The target is thioredoxin H2-2 from Mesangiospermae, and the binder is a nanobody.

Target sequence: MMVINFTASWCGPCRTIEPAIKVLAAKFTDVIFVKIDVDELMSVSEEWKVQTMPTFVLVKKGMEVDKVVGAKKDELQRKIERQRF

Starting nanobody (numbered sequentially, as is the target): QVQLVESGGGSVQAGGSLRLSCAASGRPLSTYWTAWFRQAPGKERENVAVILPGGGSTYYAESVKGRFTISRDNAKNTVYLQMNSLKPEDTAVYYCAAFFLTPRDKPNYEEHFYWGQGTQVTVSS

Every structure here is computed, and every statement about binding is inferred from those structures rather than measured.

## Round 1: Leu101Tyr

Leu101, in the binder's CDR3 loop, rests against the target's Ile4, Trp48 and Gly62. With tyrosine in its place, predicted affinity decreases. The variant has no reliable docked position, so its contacts cannot be read. A rigid, hydroxyl-tipped ring may fit this largely nonpolar site poorly. The starting design remains the parent sequence.

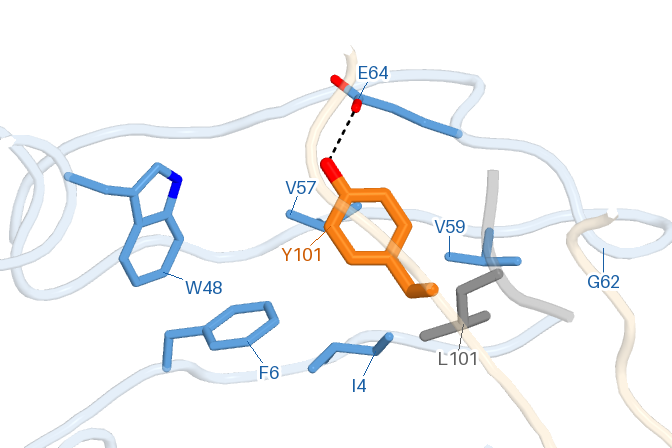
Leu101Tyr near target Ile4, Trp48 and Gly62, with the old side chain in gray, the new one in orange and target residues in blue. The close-ups each come from a single predicted structure, whose polar contacts are dashed; some don't hold up in repeat predictions, and the text doesn't count them.

## Round 2: Pro103Arg

Pro103, also in CDR3, lies against Glu47 and Trp48 in a target helix. Arginine here is predicted to boost binding greatly, and joins the parent sequence.

Arg103 keeps both contacts and adds a hydrogen bond to the Glu47 backbone, despite the like charge of target Lys49 nearby. Elsewhere, binder Tyr109 bonds to the backbone of target Glu64, binder Glu111 meets target Lys61 and Met63, and binder Phe113 leaves target Gly62. The gain may come from both the new side chain and a resettling of the loop.

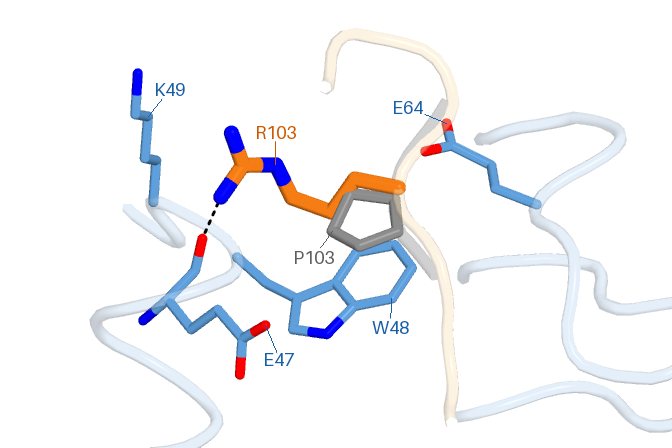
Pro103Arg beside target Glu47, Trp48, Lys49 and Glu64.

## Round 3: Tyr59Phe

The binder's Tyr59, in CDR2, touches Val34 and Lys35 on a target strand and hydrogen-bonds to the Lys35 backbone. Predicted affinity increases when its hydroxyl is removed, so Phe59 is carried forward.

The ring still contacts both residues, without the bond. A hydroxyl must shed water to enter an interface, and this bond may not have repaid that cost.

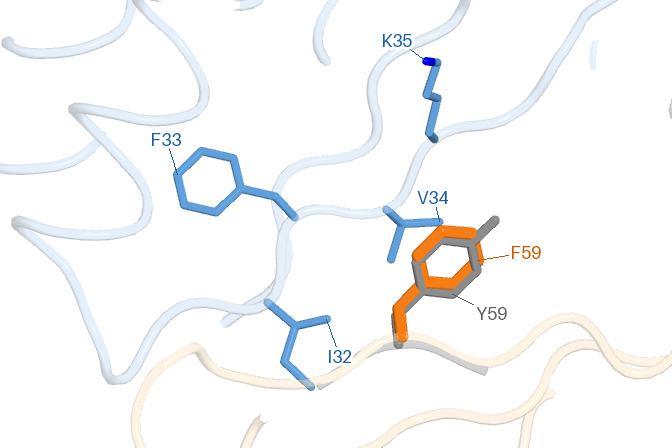
Tyr59Phe alongside target Ile32, Phe33, Val34 and Lys35.

## Round 4: Phe113Ile

Late in CDR3, Phe113 now touches only Lys61, in a target loop. The mutation to isoleucine is predicted to boost binding and becomes part of the parent sequence.

Ile113 touches the same lysine, so the contacts do not explain the gain. A compact side chain may simply sit more comfortably here than a ring.

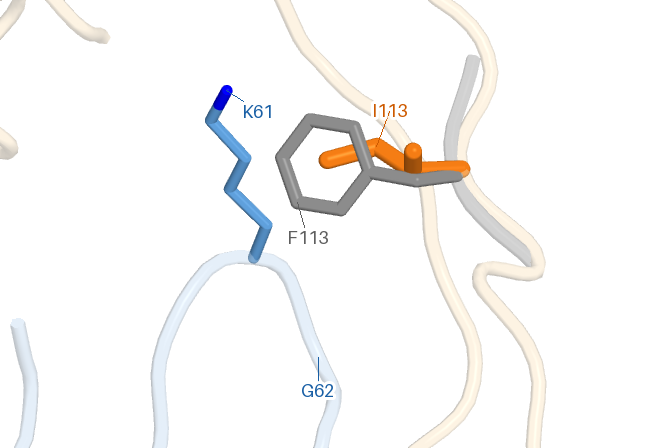
Phe113Ile next to target Lys61 and Gly62.

## Round 5: Arg103Lys

The binder's Arg103 leans on target Glu47 and Trp48 and bonds to the Glu47 backbone. Lysine carries the same charge, but predicted affinity decreases sharply, and arginine stays.

Lys103 preserves those interactions, while binder Arg104, Tyr109 and Glu111 lose contacts with target Val65, Glu64 and Met63, respectively. Positive charge and a backbone bond seem insufficient. Arginine's broad, flat guanidinium group may help position the rest of the loop.

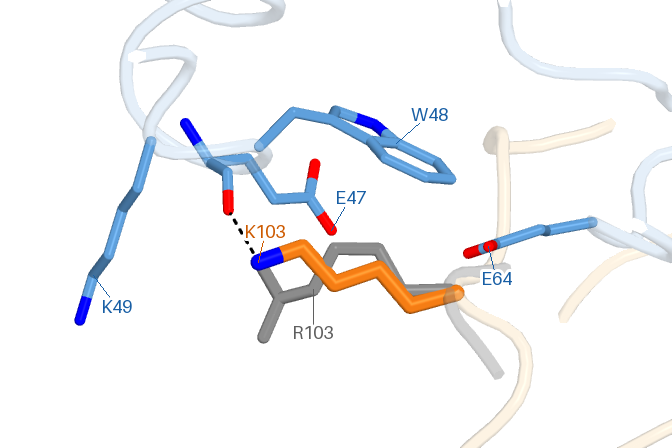
Arg103Lys near target Glu47, Trp48, Lys49 and Glu64.

## Round 6: His112Arg

His112 sits in CDR3 and makes no lasting contact with the target. Arginine leaves predicted affinity essentially unchanged and is not adopted. It finds no steady partner either, which probably explains why the mutation matters so little.

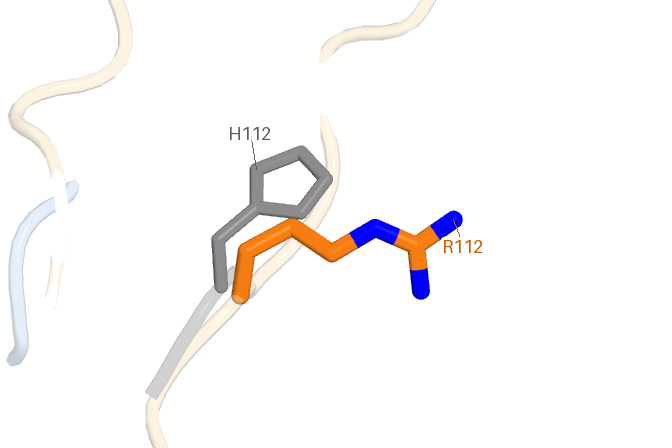
His112Arg, with no target residue close enough to be drawn.

## Round 7: Thr102Arg

Thr102 ties CDR3 to target Gly62 and Glu64 through backbone-to-backbone hydrogen bonds. Predicted affinity holds about level with arginine, and the parent sequence keeps threonine.

The bonds survive, as they can when only main-chain atoms are involved. Arg102 adds a contact with target Met63, but binder Glu111 loses its own, and binder Arg104 and Tyr109 lose bonds to the target backbone. The gain and losses may cancel.

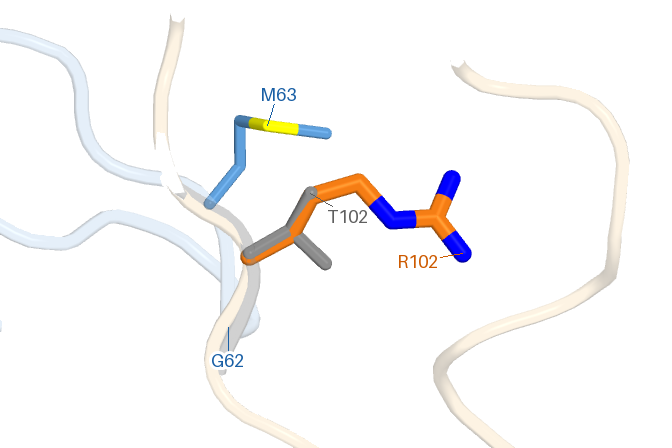
Thr102Arg beside target Gly62 and Met63.

## Round 8: Leu101Thr

The binder's Leu101 spans target Ile4, Trp48 and Gly62. Threonine is predicted to diminish binding severely and is set aside. No dependable binding arrangement emerges. A short, polar side chain probably cannot cover the nonpolar surface that leucine reaches.

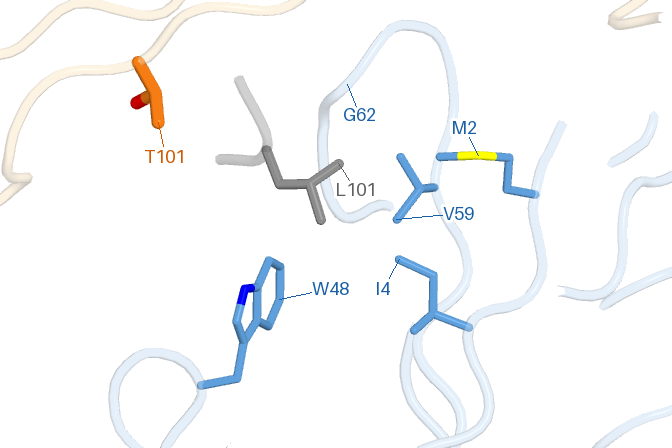
Leu101Thr overlaid on the earlier design's pose, near target Met2, Ile4, Trp48, Val59 and Gly62.

## Round 9: Val50Phe

Val50, in CDR2, nestles against the target's Met2 and Ile32. Phenylalanine brings a large decrease in predicted affinity, so valine remains. The binder's placement becomes uncertain. Both side chains are hydrophobic, which points to size: the ring may crowd a space that valine already fills.

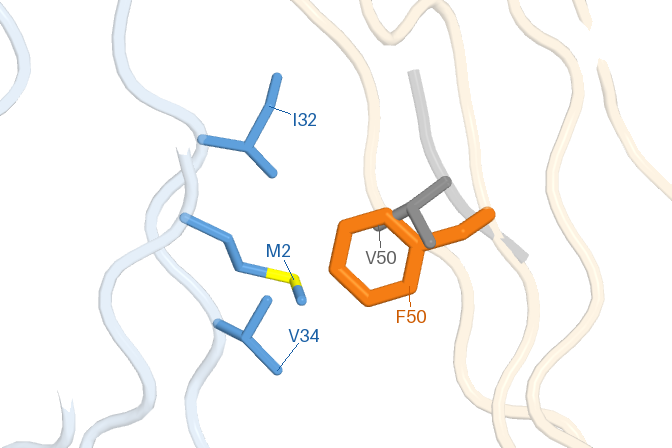
Val50Phe facing target Met2, Ile32 and Val34.

## Round 10: Trp33Leu

In CDR1, Trp33 covers Met2, Ile4, Val34 and Ile36, a hydrophobic patch on the target's strands. Predicted affinity decreases steeply with leucine, and tryptophan is retained. This variant also lacks a trustworthy pose. Leucine is nonpolar too, but probably too small to span the patch as the indole ring does.

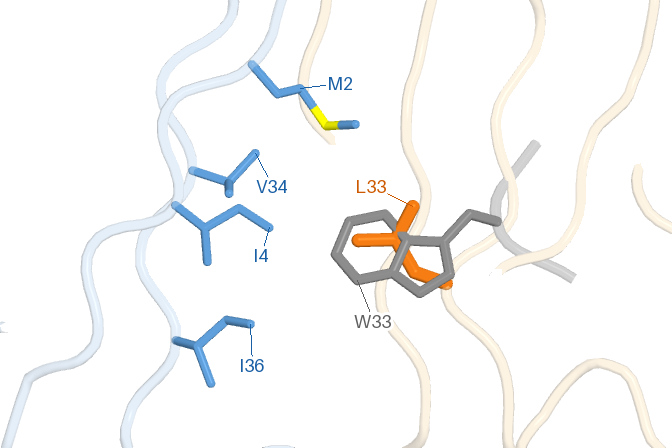
Trp33Leu against target Met2, Ile4, Val34 and Ile36.

## Round 11: Arg103Asn

This mutation replaces the binder arginine that contacts target Glu47 and Trp48 with a shorter, neutral residue. It is predicted to diminish binding and is not kept.

Asn103 touches target Trp48 and Glu64 but no longer engages Glu47, and binder Arg104 slips off target Val65. The lost bond to Glu47 cannot be the whole story at this position, since lysine kept it and suffered a larger decrease.

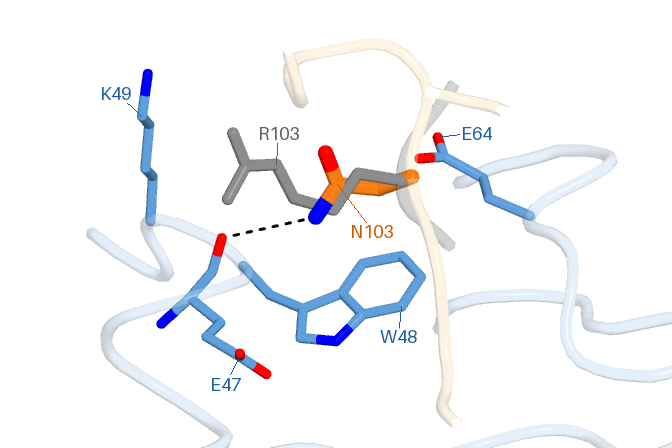
Arg103Asn among target Glu47, Trp48, Lys49 and Glu64.

## Round 12: Leu101Ser

Serine takes the place of the binder leucine that lies on target Ile4, Trp48 and Gly62. Predicted affinity decreases dramatically, leaving the parent sequence as it was.

Ser101 makes no steady contact, and the binder shifts. Its Phe100 moves onto target Trp48, Val59 and Gly62, while its Thr102 and Arg103 lose their bonds to the target backbone. This suggests that Leu101 both covers a nonpolar site and keeps the neighboring loop in register.

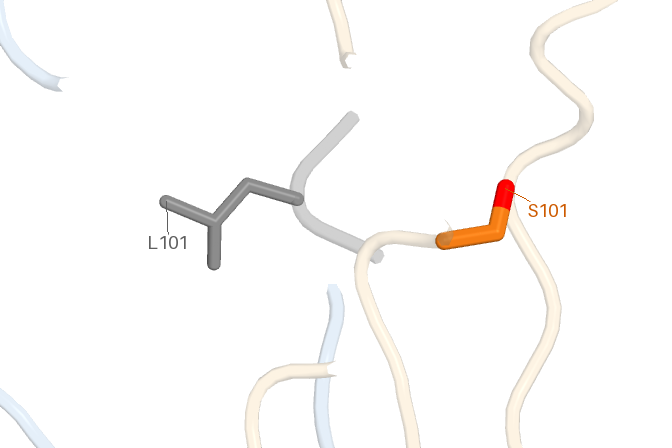
Leu101Ser with the old binder overlaid on the new pose and no target residue close enough to be drawn.

## Round 13: Thr102Phe

The binder's Thr102 meets target Gly62 and Glu64 through its main chain. Phenylalanine is predicted to diminish binding strongly, so it is dropped.

The backbone bonds persist, but the ring gains no contact. Binder Arg104 leaves target Val65, and the framework's Ala61 and Glu46 move away from target Asp30. A rigid ring may nudge the whole binder in a way that flexible arginine avoids.

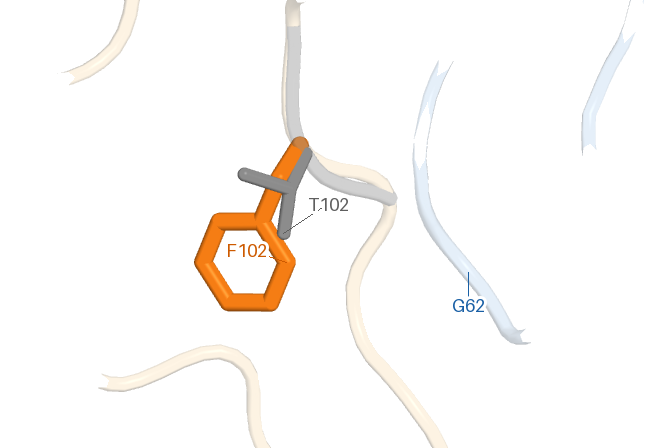
Thr102Phe next to target Gly62.

## Round 14: Thr102Tyr

Tyrosine now replaces the same binder threonine, whose backbone pairs with target Gly62 and Glu64. Predicted affinity decreases by a wide margin, and Thr102 stays.

Tyr102 holds the bonds and touches target Met63, but binder Ala61, Tyr109 and Trp115 lose contacts with target Asp30, Glu64 and Lys61, respectively. Arginine also shed contacts, at no clear cost, so these losses are an incomplete explanation. Aromatic bulk is what the two unfavorable mutations share.

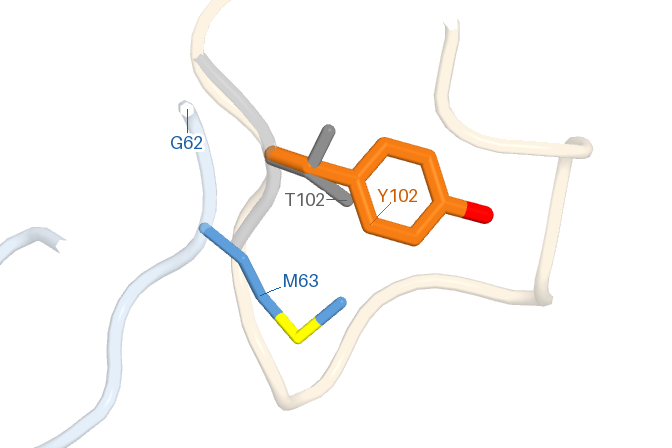
Thr102Tyr beside target Gly62 and Met63.

## Round 15: Phe99Val

Phe99, early in CDR3, bridges the target's Met2 and Gly62. Shrinking it to valine is predicted to diminish binding substantially, and the ring is retained.

Val99 misses Met2 and only grazes Gly62, while binder Trp115 loses target Lys61. Valine appears too short to link the target's strand and loop.

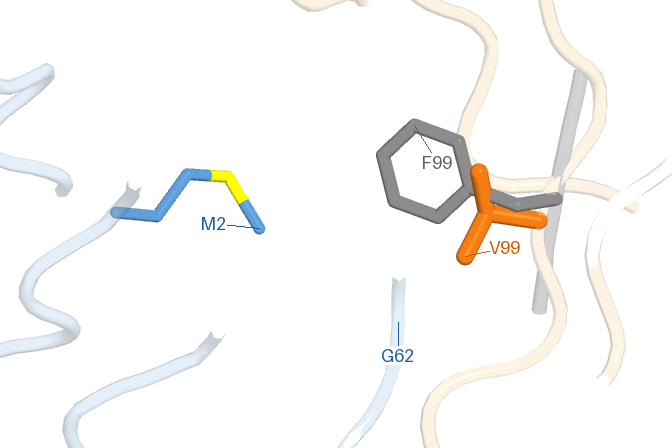
Phe99Val near target Met2 and Gly62.

## Round 16: Ile113Tyr

The binder's Ile113 rests on target Lys61. A large decrease in predicted affinity follows the mutation to tyrosine, which is not carried forward.

Tyr113 reaches target Gly62 as well as Lys61, but binder Glu111 loses target Met63 and binder Trp115 loses Lys61. The ring may displace its neighbors. Isoleucine has now outperformed both phenylalanine and tyrosine, consistent with limited room here.

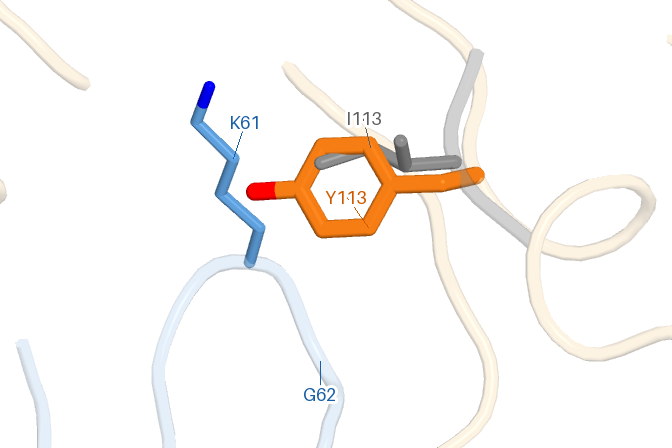
Ile113Tyr by target Lys61 and Gly62.

## Round 17: Phe59Tyr

This mutation restores the hydroxyl to binder Phe59, which lies along target Val34 and Lys35. Predicted affinity decreases markedly, so phenylalanine stays.

Tyr59 regains the bond to the Lys35 backbone and keeps Val34, but otherwise loses its packing against Lys35. Binder Phe37 gains a contact with target Lys61. The contacts hardly explain so large a change, but its direction agrees with round 3: this hydroxyl seems to cost more than it returns.

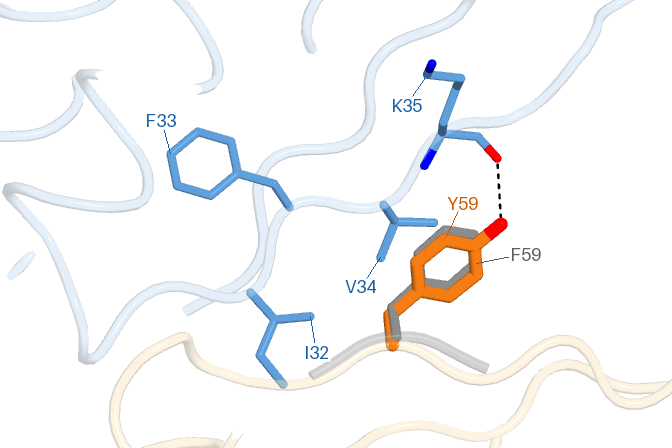
Phe59Tyr alongside target Ile32, Phe33, Val34 and Lys35.

## Round 18: Leu101Tyr

The mutation from round 1 returns in the current parent sequence, where Leu101 still contacts target Ile4, Trp48 and Gly62. It is predicted to diminish binding greatly and is not adopted. Again no credible pose appears, suggesting that the mutations gained since then have not made this site any more suitable for tyrosine.

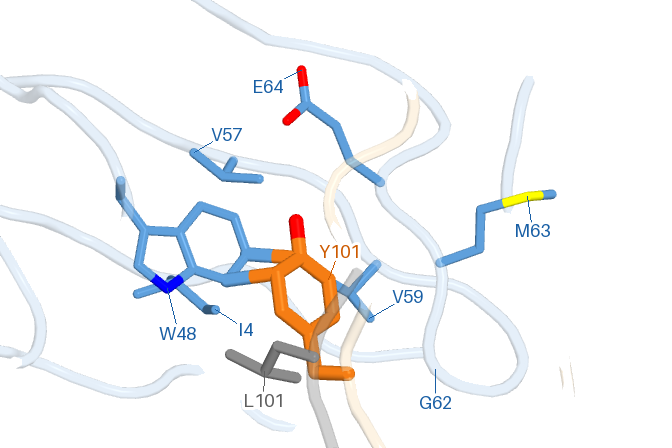
Leu101Tyr surrounded by target residues including Ile4, Trp48, Val59 and Gly62.

## The resulting design

The best design overall is Tyr59Phe/Pro103Arg/Phe113Ile. Its predicted affinity is far higher than that of the starting nanobody, and its interface is modelled with confidence.

Final sequence: QVQLVESGGGSVQAGGSLRLSCAASGRPLSTYWTAWFRQAPGKERENVAVILPGGGSTFYAESVKGRFTISRDNAKNTVYLQMNSLKPEDTAVYYCAAFFLTRRDKPNYEEHIYWGQGTQVTVSS

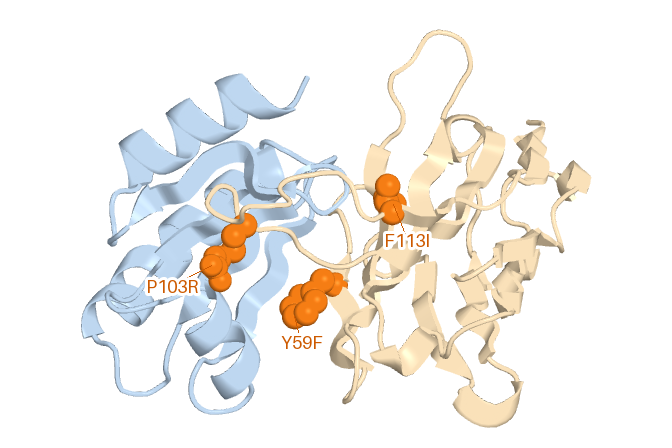
The whole final complex, with the target in pale blue, the binder in pale orange and the side chains that differ from the start as orange spheres.

## What this target wants

The predictions favor nonpolar side chains of well-matched size at the heart of the interface. On the binder, that means a broad Trp33 over target Met2, Ile4, Val34 and Ile36, a small Val50 against Met2 and Ile32, and Phe99 reaching from Met2 to Gly62. Binder Leu101 suits the site formed by target Ile4, Trp48 and Gly62 better than any replacement tried.

Around this core, they favor arginine at binder position 103 against target Glu47 and Trp48, phenylalanine at 59 along target Val34 and Lys35, and a compact isoleucine at 113 beside target Lys61. Binder position 102 pairs with target Gly62 and Glu64 through its backbone and accepts threonine or arginine. Position 112 appears to contribute little.

The predictions argue against shrinking binder positions 33 or 99, placing small polar residues at 101, substituting lysine or asparagine at 103, and restoring the hydroxyl at 59. They also disfavor the aromatic rings tried at 50, 101, 102 and 113, even where a ring adds a contact of its own.